# Nanobody design against Cdkl2 from Acrasis kona

Target, Cdkl2 from Acrasis kona: MKRIFTVIDLRVNHDKEIPLRADVRLENHRWEATSSRNDILSVSLKPGMQPGVKYPNHNATFVCRGLRAGQATVTFVYRLPNDTVELQKRRVIFNVLNK

Starting nanobody and first reference, numbered sequentially along the chain: QVQLQESGGGLVQAGGSLRLSCAASGSISSRSLMGWYRQAPGKEREFVAGIVSSGSTSYADSVKGRFTISRDNAKNTVYLQMNSLKPEDTAVYYCAVEDFRDVDDVFSDWNSEIYWGQGTQVTVSS

Modelled complex:
Amino acid sequence: MKRIFTVIDLRVNHDKEIPLRADVRLENHRWEATSSRNDILSVSLKPGMQPGVKYPNHNATFVCRGLRAGQATVTFVYRLPNDTVELQKRRVIFNVLNK
Amino acid sequence: QVQLQESGGGLVQAGGSLRLSCAASGSISSRSLMGWYRQAPGKEREFVAGIVSSGSTSYADSVKGRFTISRDNAKNTVYLQMNSLKPEDTAVYYCAVEDFRDVDDVFSDWNSEIYWGQGTQVTVSS
């Protein structure tokens, strides 16, 4: 199957927010995010969007910040923390630009 | 492509027990959630219990401590042990298998292949 992943251009020292929906039927499951290059692009959970907070009113929002020119991939996984089974997986590619 | 065969519903007195079973045929990935939902007349279908292929479980608040979900990955079969049944547990119970894709785009909606059983009636009389 052909997968097309979104590519986002982001300037150094700028932020992009990535909102992700939480599924209310799965207690204690949460979105987690990792950057393939933490020196190029950082990712963190937006304040006030806590892992494990009870839905229905809490989607996770991640803040991706451009740190250095280059390319990084952010991977988002929905699972029980530390579980080997990933129930949802999302990917986005950032091109971090000096201007 | 997944076919679900349910069994174990019926009529029971309040305080009694029932055990539901659901066998899935066809191919289910290692990334799956099997579970039970229920629908009472005039109400929306609601989540009851789910179990991930890892063995991790989740329960609706209304059934915690009374219902136990388990699965046999080798048989692709999920079980729901229902104890201390109450009249408000009366509903059609649906087996469901939710099979998840490997990787998707960041802006994709929550998506998965979900398969439903035809439902089995559970009636709890006082």
């Amino acid at each position: 199957m052909k997968r097309i992943f979104t590519v986002i251009d982001l300037r150094v020292n700028h932020d992009k927010e990535i909102p992700l929906r939480a599924d209310v039927r799965l207690e204690n499951h949460r979105w987690e995010a990792t950057s393939s290059r933490n020196d190029i692009l950082s990712v963190s959970l937006k304040p006030g969007m806590q892992p494990g907070v009870k839905y229905p009113n809490h989607n996770a929002t991640f803040v991706c910040r451009g740190l250095r020119a280059g390319q990084a991939t952010v991977t988002f996984v929905y699972r029980l923390p530390n579980d080997t089974v990933e129930l949802q997986k999302r990917r986005v590619i950032f091109n971090v630009l000096n201007k | 492509q997944v076919q679900l065969q349910e069994s174990g519903g019926g009529l029971v007195q309040a305080g009694g027990s029932l055990r539901l079973s659901c066998a899935a045929s066809g191919s289910i990935s290692s990334r799956s959630l099997m579970g039970w939902y229920r629908q009472a007349p005039g109400k929306e279908r609601e989540f009851v219990a789910g179990i991930v292929s890892s063995g991790s479980t989740s329960y609706a608040d209304s059934v915690k401590g009374r219902f136990t979900i388990s699965r046999d990955n080798a048989k692709n079969t999920v079980y729901l042990q229902m104890n201390s049944l109450k009249p408000e547990d009366t509903a059609v119970y649906y087996c469901a298998v939710e099979d998840f894709r490997d990787v998707d785009d960041v802006f994709s909606d929550w998506n998965s292949e979900i398969y439903w059983g035809q439902g089995t009636q559970v009636t709890v009389s006082s």

All structures and binding outcomes here were predicted by computer, and none came from an assay.

1. The first candidate changed the nanobody by S54W, D102Q and W110N. S54 in CDR2 had hydrogen-bonded to target D83, while in CDR3, D102 had grazed target K89 and W110 had packed against target D23, W31, Y78 and Q88. By the score it was far inferior, with no reliable binding pose. Losing the broad tryptophan ring was a plausible cause, since asparagine cannot cover the same surface.

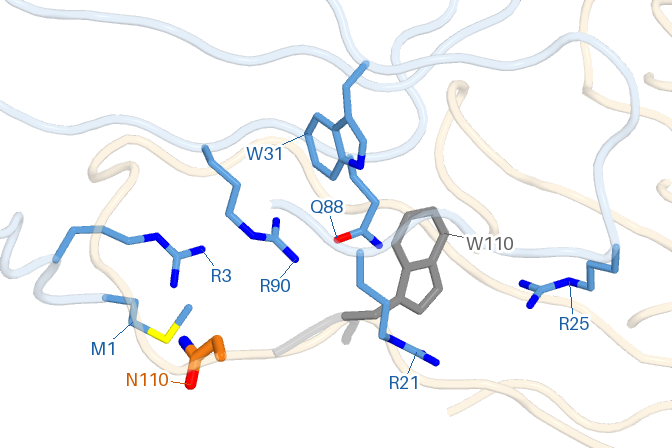
W110N overlaid on the reference pose near target R21, W31 and Q88, with the old side chain gray, the new one orange and target residues blue. The close-ups each come from a single predicted structure, whose polar contacts are dashed; some don't hold up in repeat predictions, and the text doesn't count them.

2. Next came S56T, S58G and S108T. The old serines had, respectively, hydrogen-bonded to target D83, brushed target R25 and L26, and made a backbone hydrogen bond to target R90. This candidate also proved far inferior and could not be placed with confidence. Threonine's branch may have crowded a close contact, or glycine may have loosened CDR2.

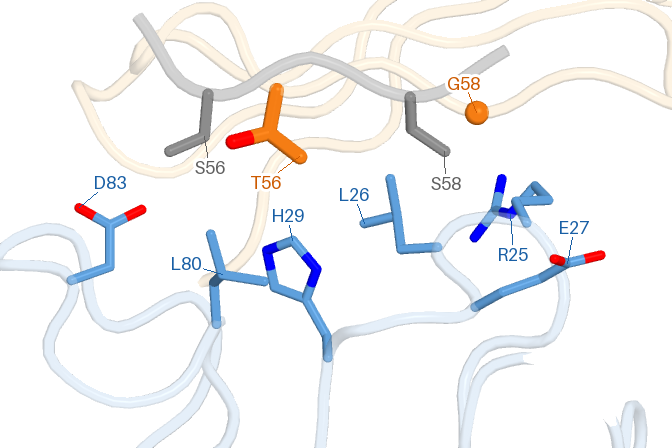
S56T and S58G beside target R25, L26, E27 and D83.

3. V52E, S54M and S58T all fell in CDR2. V52 had rested on target V85 and L87, S54 had bonded to target D83, and S58 had made only light contact. The score put the candidate far below the reference, and its pose was uncertain. A charge against two hydrophobic side chains was probably costly, and methionine lacked serine's hydroxyl.

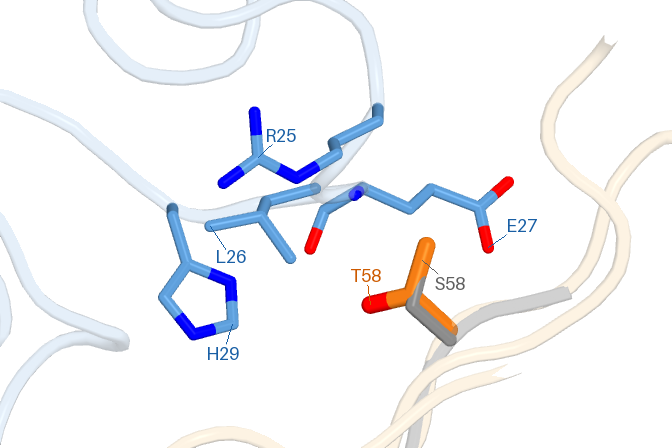
S58T overlaid on the reference pose near target R25, L26 and E27.

4. This candidate combined S30R, Y59R and F100W. S30 in CDR1 had skimmed target V85, Y59 in CDR2 had no stable partner, and F100 in CDR3 had packed against target L87 and Q88. It was superior by the score and became the reference. W100 lay against target L26 and L87, while both arginines touched the target only lightly. Binder D109 gained a salt bridge to target R21, and W110 a bond to that residue's backbone, though binder N111 lost its bond to target Q88. The larger ring bridging two leucines may have helped, but it was not tested alone.

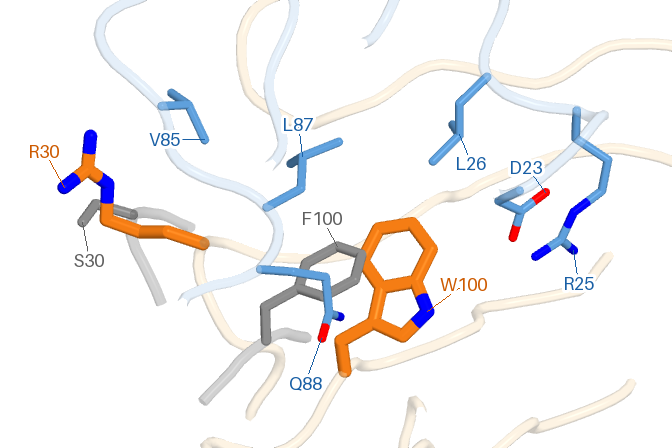
F100W and S30R with target L26, V85, L87 and Q88.

5. S54I, S58E and V106Q followed. S54 had bonded to target D83, and S58 to the backbone of target R25. V106 in CDR3 had packed against target F76 and V92 while pairing backbones with R91. The result was far inferior, without a dependable pose. Polar glutamine probably suited that hydrophobic patch poorly, and isoleucine could not replace the serine's hydrogen bond.

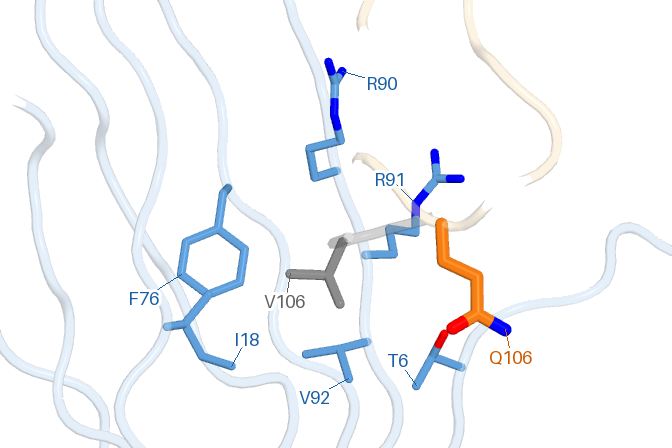
V106Q overlaid on the reference pose near target F76, R91 and V92.

6. The changes here were R31Y, D105K and V106H. R31 in CDR1 had leaned on target E86 and L87, D105 had hydrogen-bonded to target T6 and its backbone, and V106 had contacted target F76 and V92. The candidate scored as far inferior, and no pose was convincing. Lysine cannot accept hydrogen bonds as aspartate does, and histidine may have been too polar for valine's place.

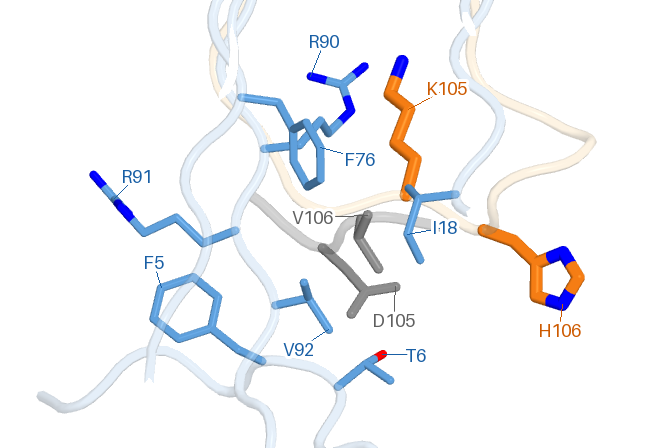
D105K and V106H overlaid on the reference pose near target T6, F76 and V92.

7. R31N and S58N accompanied W100F, a return to the starting residue. R31 had packed on target E86 and L87, S58 had bonded to the target R25 backbone, and W100 had spanned target L26 and L87. This candidate was inferior by the score. N58 bonded to target N28 and the E27 backbone, but N31 made only faint contact and F100 kept just target L87. Binder L33 and Y37 also lost interactions with target R25, so a looser hold around R25 and L26 may have outweighed the new bonds.

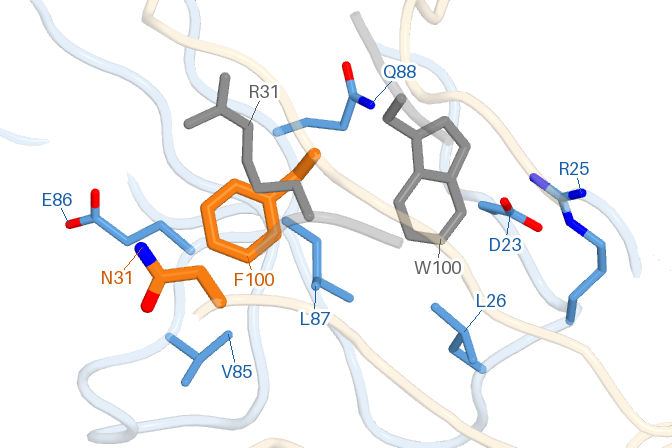
W100F and R31N with target L26, V85, E86 and L87.

8. The next set was S54R, E98R and S108F. E98 in CDR3 had formed a salt bridge with target R25, while the serines had bonded to target D83 and R90, respectively. The score was far inferior, and the pose was unresolved. Reversing the charge at binder position 98 probably turned attraction to target R25 into repulsion.

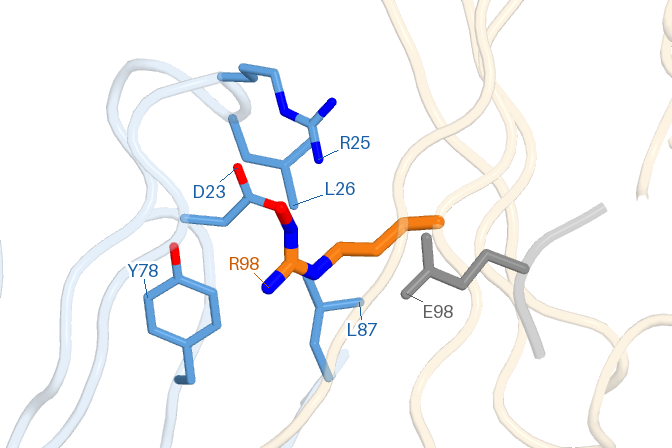
E98R near target D23, R25 and L26.

9. S58M, V106I and D109H were tried together. S58 had bonded to the target R25 backbone, V106 had sat against target F76 and V92, and D109 had paired with the charge of target R21. The candidate emerged far inferior, lacking a trustworthy pose. Although isoleucine is only one carbon larger than valine, it could not be judged separately, because the other changes removed a hydroxyl and a negative charge.

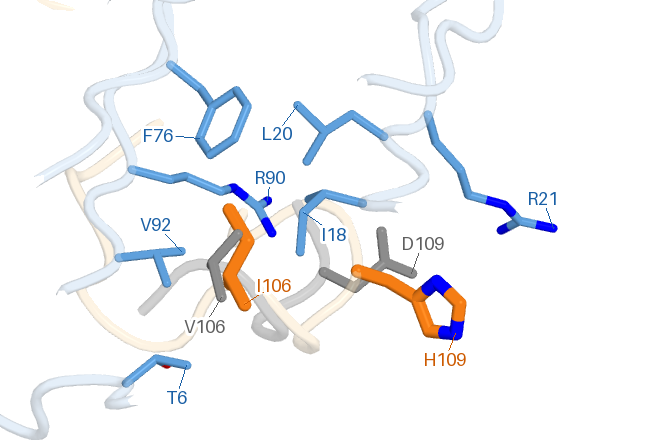
V106I and D109H with target R21, F76 and V92.

10. V106Y, F107M and S108Y altered three consecutive CDR3 residues. V106 had packed against target F76 and V92, F107 against target T6 and I8, and the S108 backbone had bonded to target R90. By the score this was far inferior to the reference, with no clear placement. Two added aromatic rings may have obstructed the close approach needed for backbone bonding.

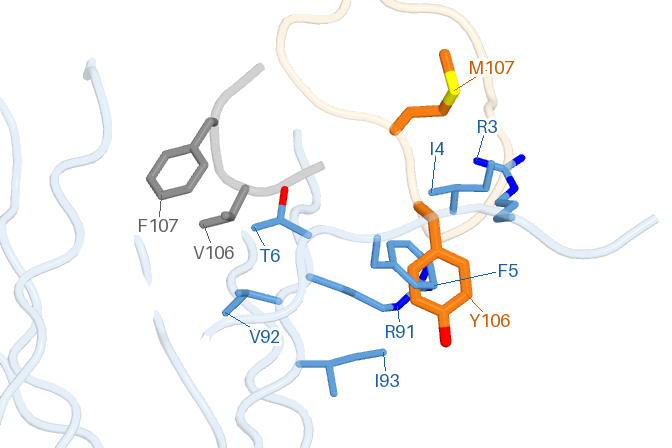
V106Y and F107M overlaid on the reference pose near target F5, T6 and V92.

11. Another candidate carried R31V, L33W and V106Y. In CDR1, R31 had contacted target E86 and L87, and L33 had packed on target R25 and L26. V106 had lain against target F76 and V92. The score marked it as far inferior, and no reliable complex formed in the model. Either large ring could have crowded a site previously occupied by a smaller aliphatic side chain.

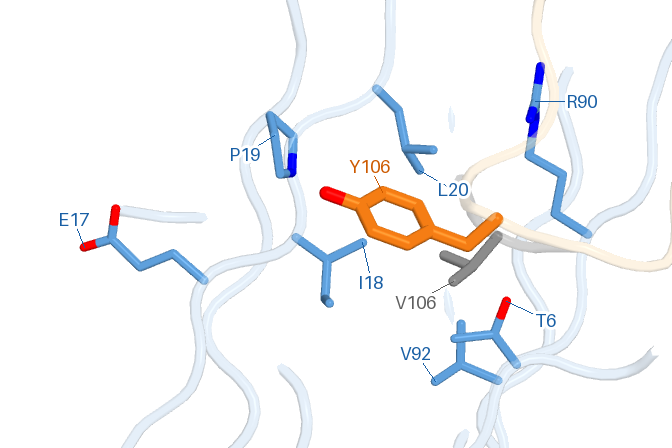
V106Y among target T6, I18, L20 and V92.

12. R31K, D99Q and V103T came next. R31 had packed on target E86 and L87. In CDR3, D99 had no lasting contact, and V103 had rested on target R90 with a backbone bond to it. The candidate was superior and took over as the reference. T103 kept that bond and added another to target R90, which may have helped. However, K31 touched only lightly, Q99 found no partner and binder S54 lost its bond to target D83, so the contacts explained the gain only partly.

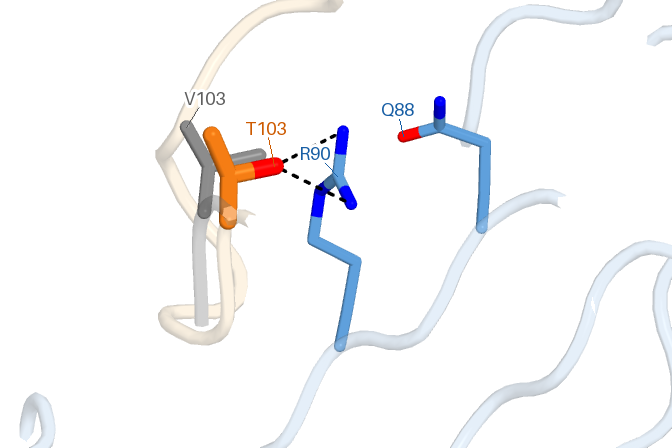
V103T beside target Q88 and R90.

13. This candidate introduced L33F, R59K and S108H. L33 had packed on target R25 and L26, R59 had brushed target E27, and S108 had made its backbone bond to target R90. It came out inferior by the score. F33 and H108 preserved the old interactions, K59 lost the light contact, and binder K31 gained packing on target L87. These small differences gave no clear reason for the decline.

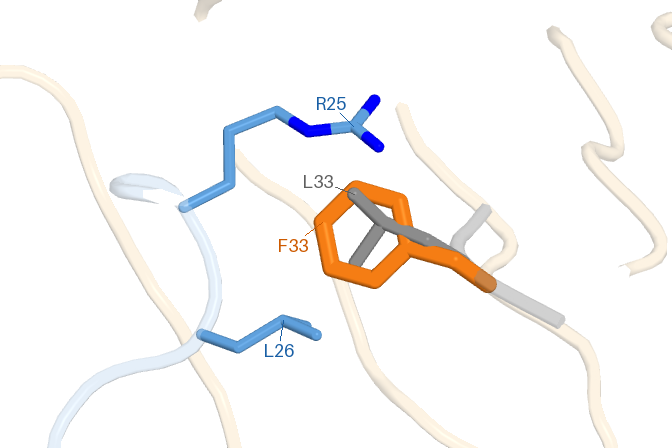
L33F beside target R25 and L26.

14. S56N, S58E and R59F reworked CDR2. S56 had skimmed target E27, H29 and L80. S58 had bonded to the target R25 backbone and packed on E27, which R59 also grazed. The outcome was far inferior, with the pose in doubt. Adding a negative charge and removing a positive one beside target E27 was probably unfavorable.

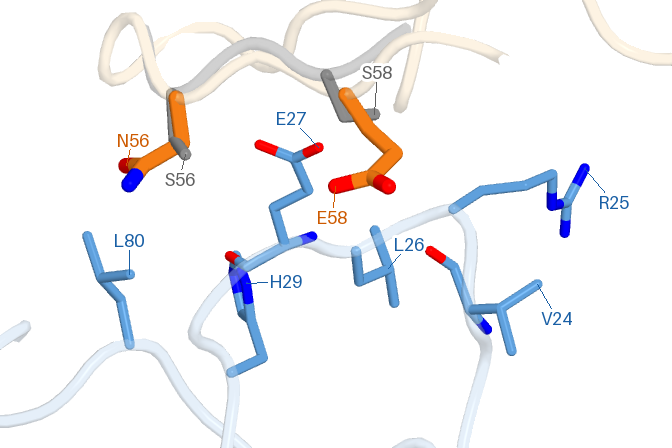
S56N and S58E overlaid on the reference pose near target R25, E27 and H29.

15. V52T, T103L and S108A were combined. V52 had packed on target L87, while T103 and S108 had both hydrogen-bonded to target R90. The score found this candidate superior, making it the reference. L103 packed against target F5, K89 and R91, and its backbone bonded to target R3. A108 retained the backbone bond to target R90, which needed no hydroxyl, and T52 made only light contacts. Binder S54 regained target D83 and K31 bonded to the target E86 backbone, though D109 lost its salt bridge. Leucine's packing against a ring and two long side chains was one plausible contributor.

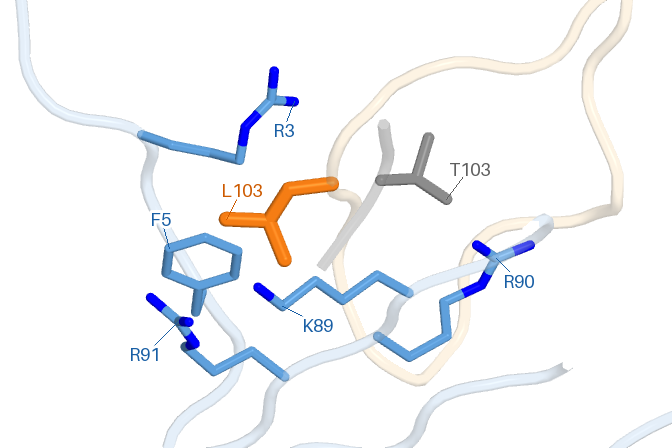
T103L with target R3, F5, K89 and R91, the old binder overlaid on the new pose.

16. E98V, D102Y and L103V all lay in CDR3. E98 had made the salt bridge to target R25, D102 had grazed target K89, and L103 had packed on target F5, K89 and R91. The candidate was far inferior and had no credible pose. Valine at 103 had supported a pose in earlier designs, so the lost salt bridge or the new tyrosine seemed likelier causes.

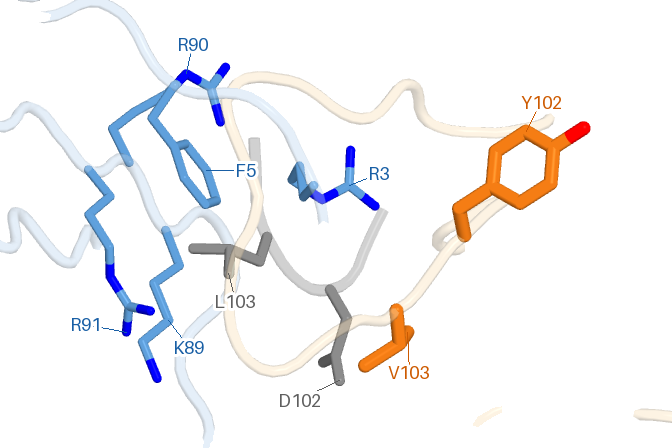
L103V and D102Y overlaid on the reference pose near target F5, K89 and R91.

17. D102N, V106F and W110F followed. D102 had lightly touched target K89, and V106 had packed on target F76 and V92. W110 had bonded to the target R21 backbone amid broad packing that included L26, Y78 and Q88. By the score the candidate was far inferior, its placement unreliable. Phenylalanine may have been too bulky at 106, and at 110 it lacked tryptophan's hydrogen-bond donor.

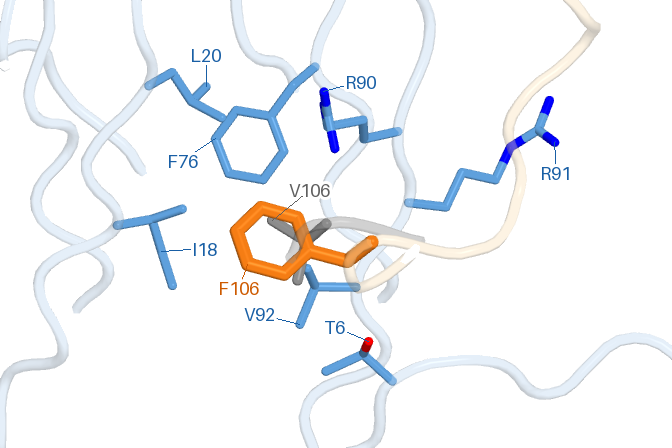
V106F among target I18, F76 and V92.

18. R30E, D102H and V106L made up this candidate. R30 had brushed target V85 and L87, D102 had brushed target K89, and V106 had packed on target F76 and V92 while pairing backbones with R91. It was far inferior, although it retained a pose. E30 remained peripheral, and H102 gained contacts with target Q88 and K89. L106 packed on target T6, I18 and V92 but lost F76 and the backbone pairing, while binder W100 lost its packing on target L87 and Q88. Leucine may have pushed CDR3 out of position despite being hydrophobic.

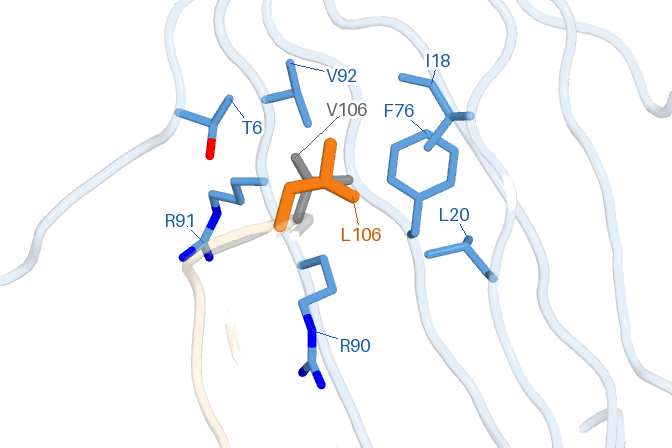
V106L among target T6, I18, F76 and V92.

19. The changes were E98I, L103F and F107R. E98 had paired with target R25, L103 had packed on target F5, K89 and R91, and F107 had covered target T6 and I8. The score judged the candidate far inferior, and no pose could be trusted. Losing the salt bridge and placing a charge against target I8 may both have contributed.

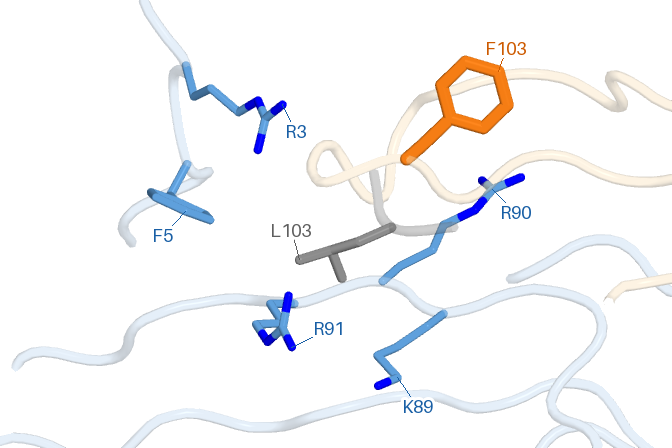
L103F near target F5, K89 and R91.

Candidate 15 was the best overall, far superior to the start by the score and with a confidently predicted interface. It carried S30R, R31K, V52T, Y59R, D99Q, F100W, V103L and S108A.

Final nanobody: QVQLQESGGGLVQAGGSLRLSCAASGSISRKSLMGWYRQAPGKEREFVAGITSSGSTSRADSVKGRFTISRDNAKNTVYLQMNSLKPEDTAVYYCAVEQWRDLDDVFADWNSEIYWGQGTQVTVSS

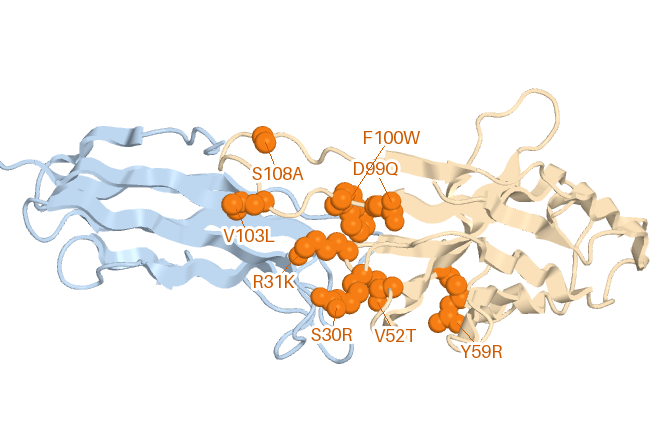
The whole final complex, with the target pale blue, the binder pale orange and side chains that differ from the start as orange spheres.

The predictions favored a CDR3 lying along the target strand from K89 to V92, held by backbone bonds from binder D104, V106, A108 and D109. Around these, they favored leucine at binder position 103 against target F5, aspartate at 105 bonding to target T6, compact valine at 106 against target F76 and V92, and phenylalanine at 107 over target I8. Tryptophan suited binder position 100, beside target L87, and 110, beside target R21 and Y78. Binder E98 supplied a negative charge for target R25, while serines at 54 and 58 bonded to target D83 and the R25 backbone.

The predictions disfavored candidates with larger or polar residues at binder position 106, bulk at 108, no acid at 98, or replacements for S54, S58 or W110. Because every candidate changed three residues at once, these preferences remained inferences about each position.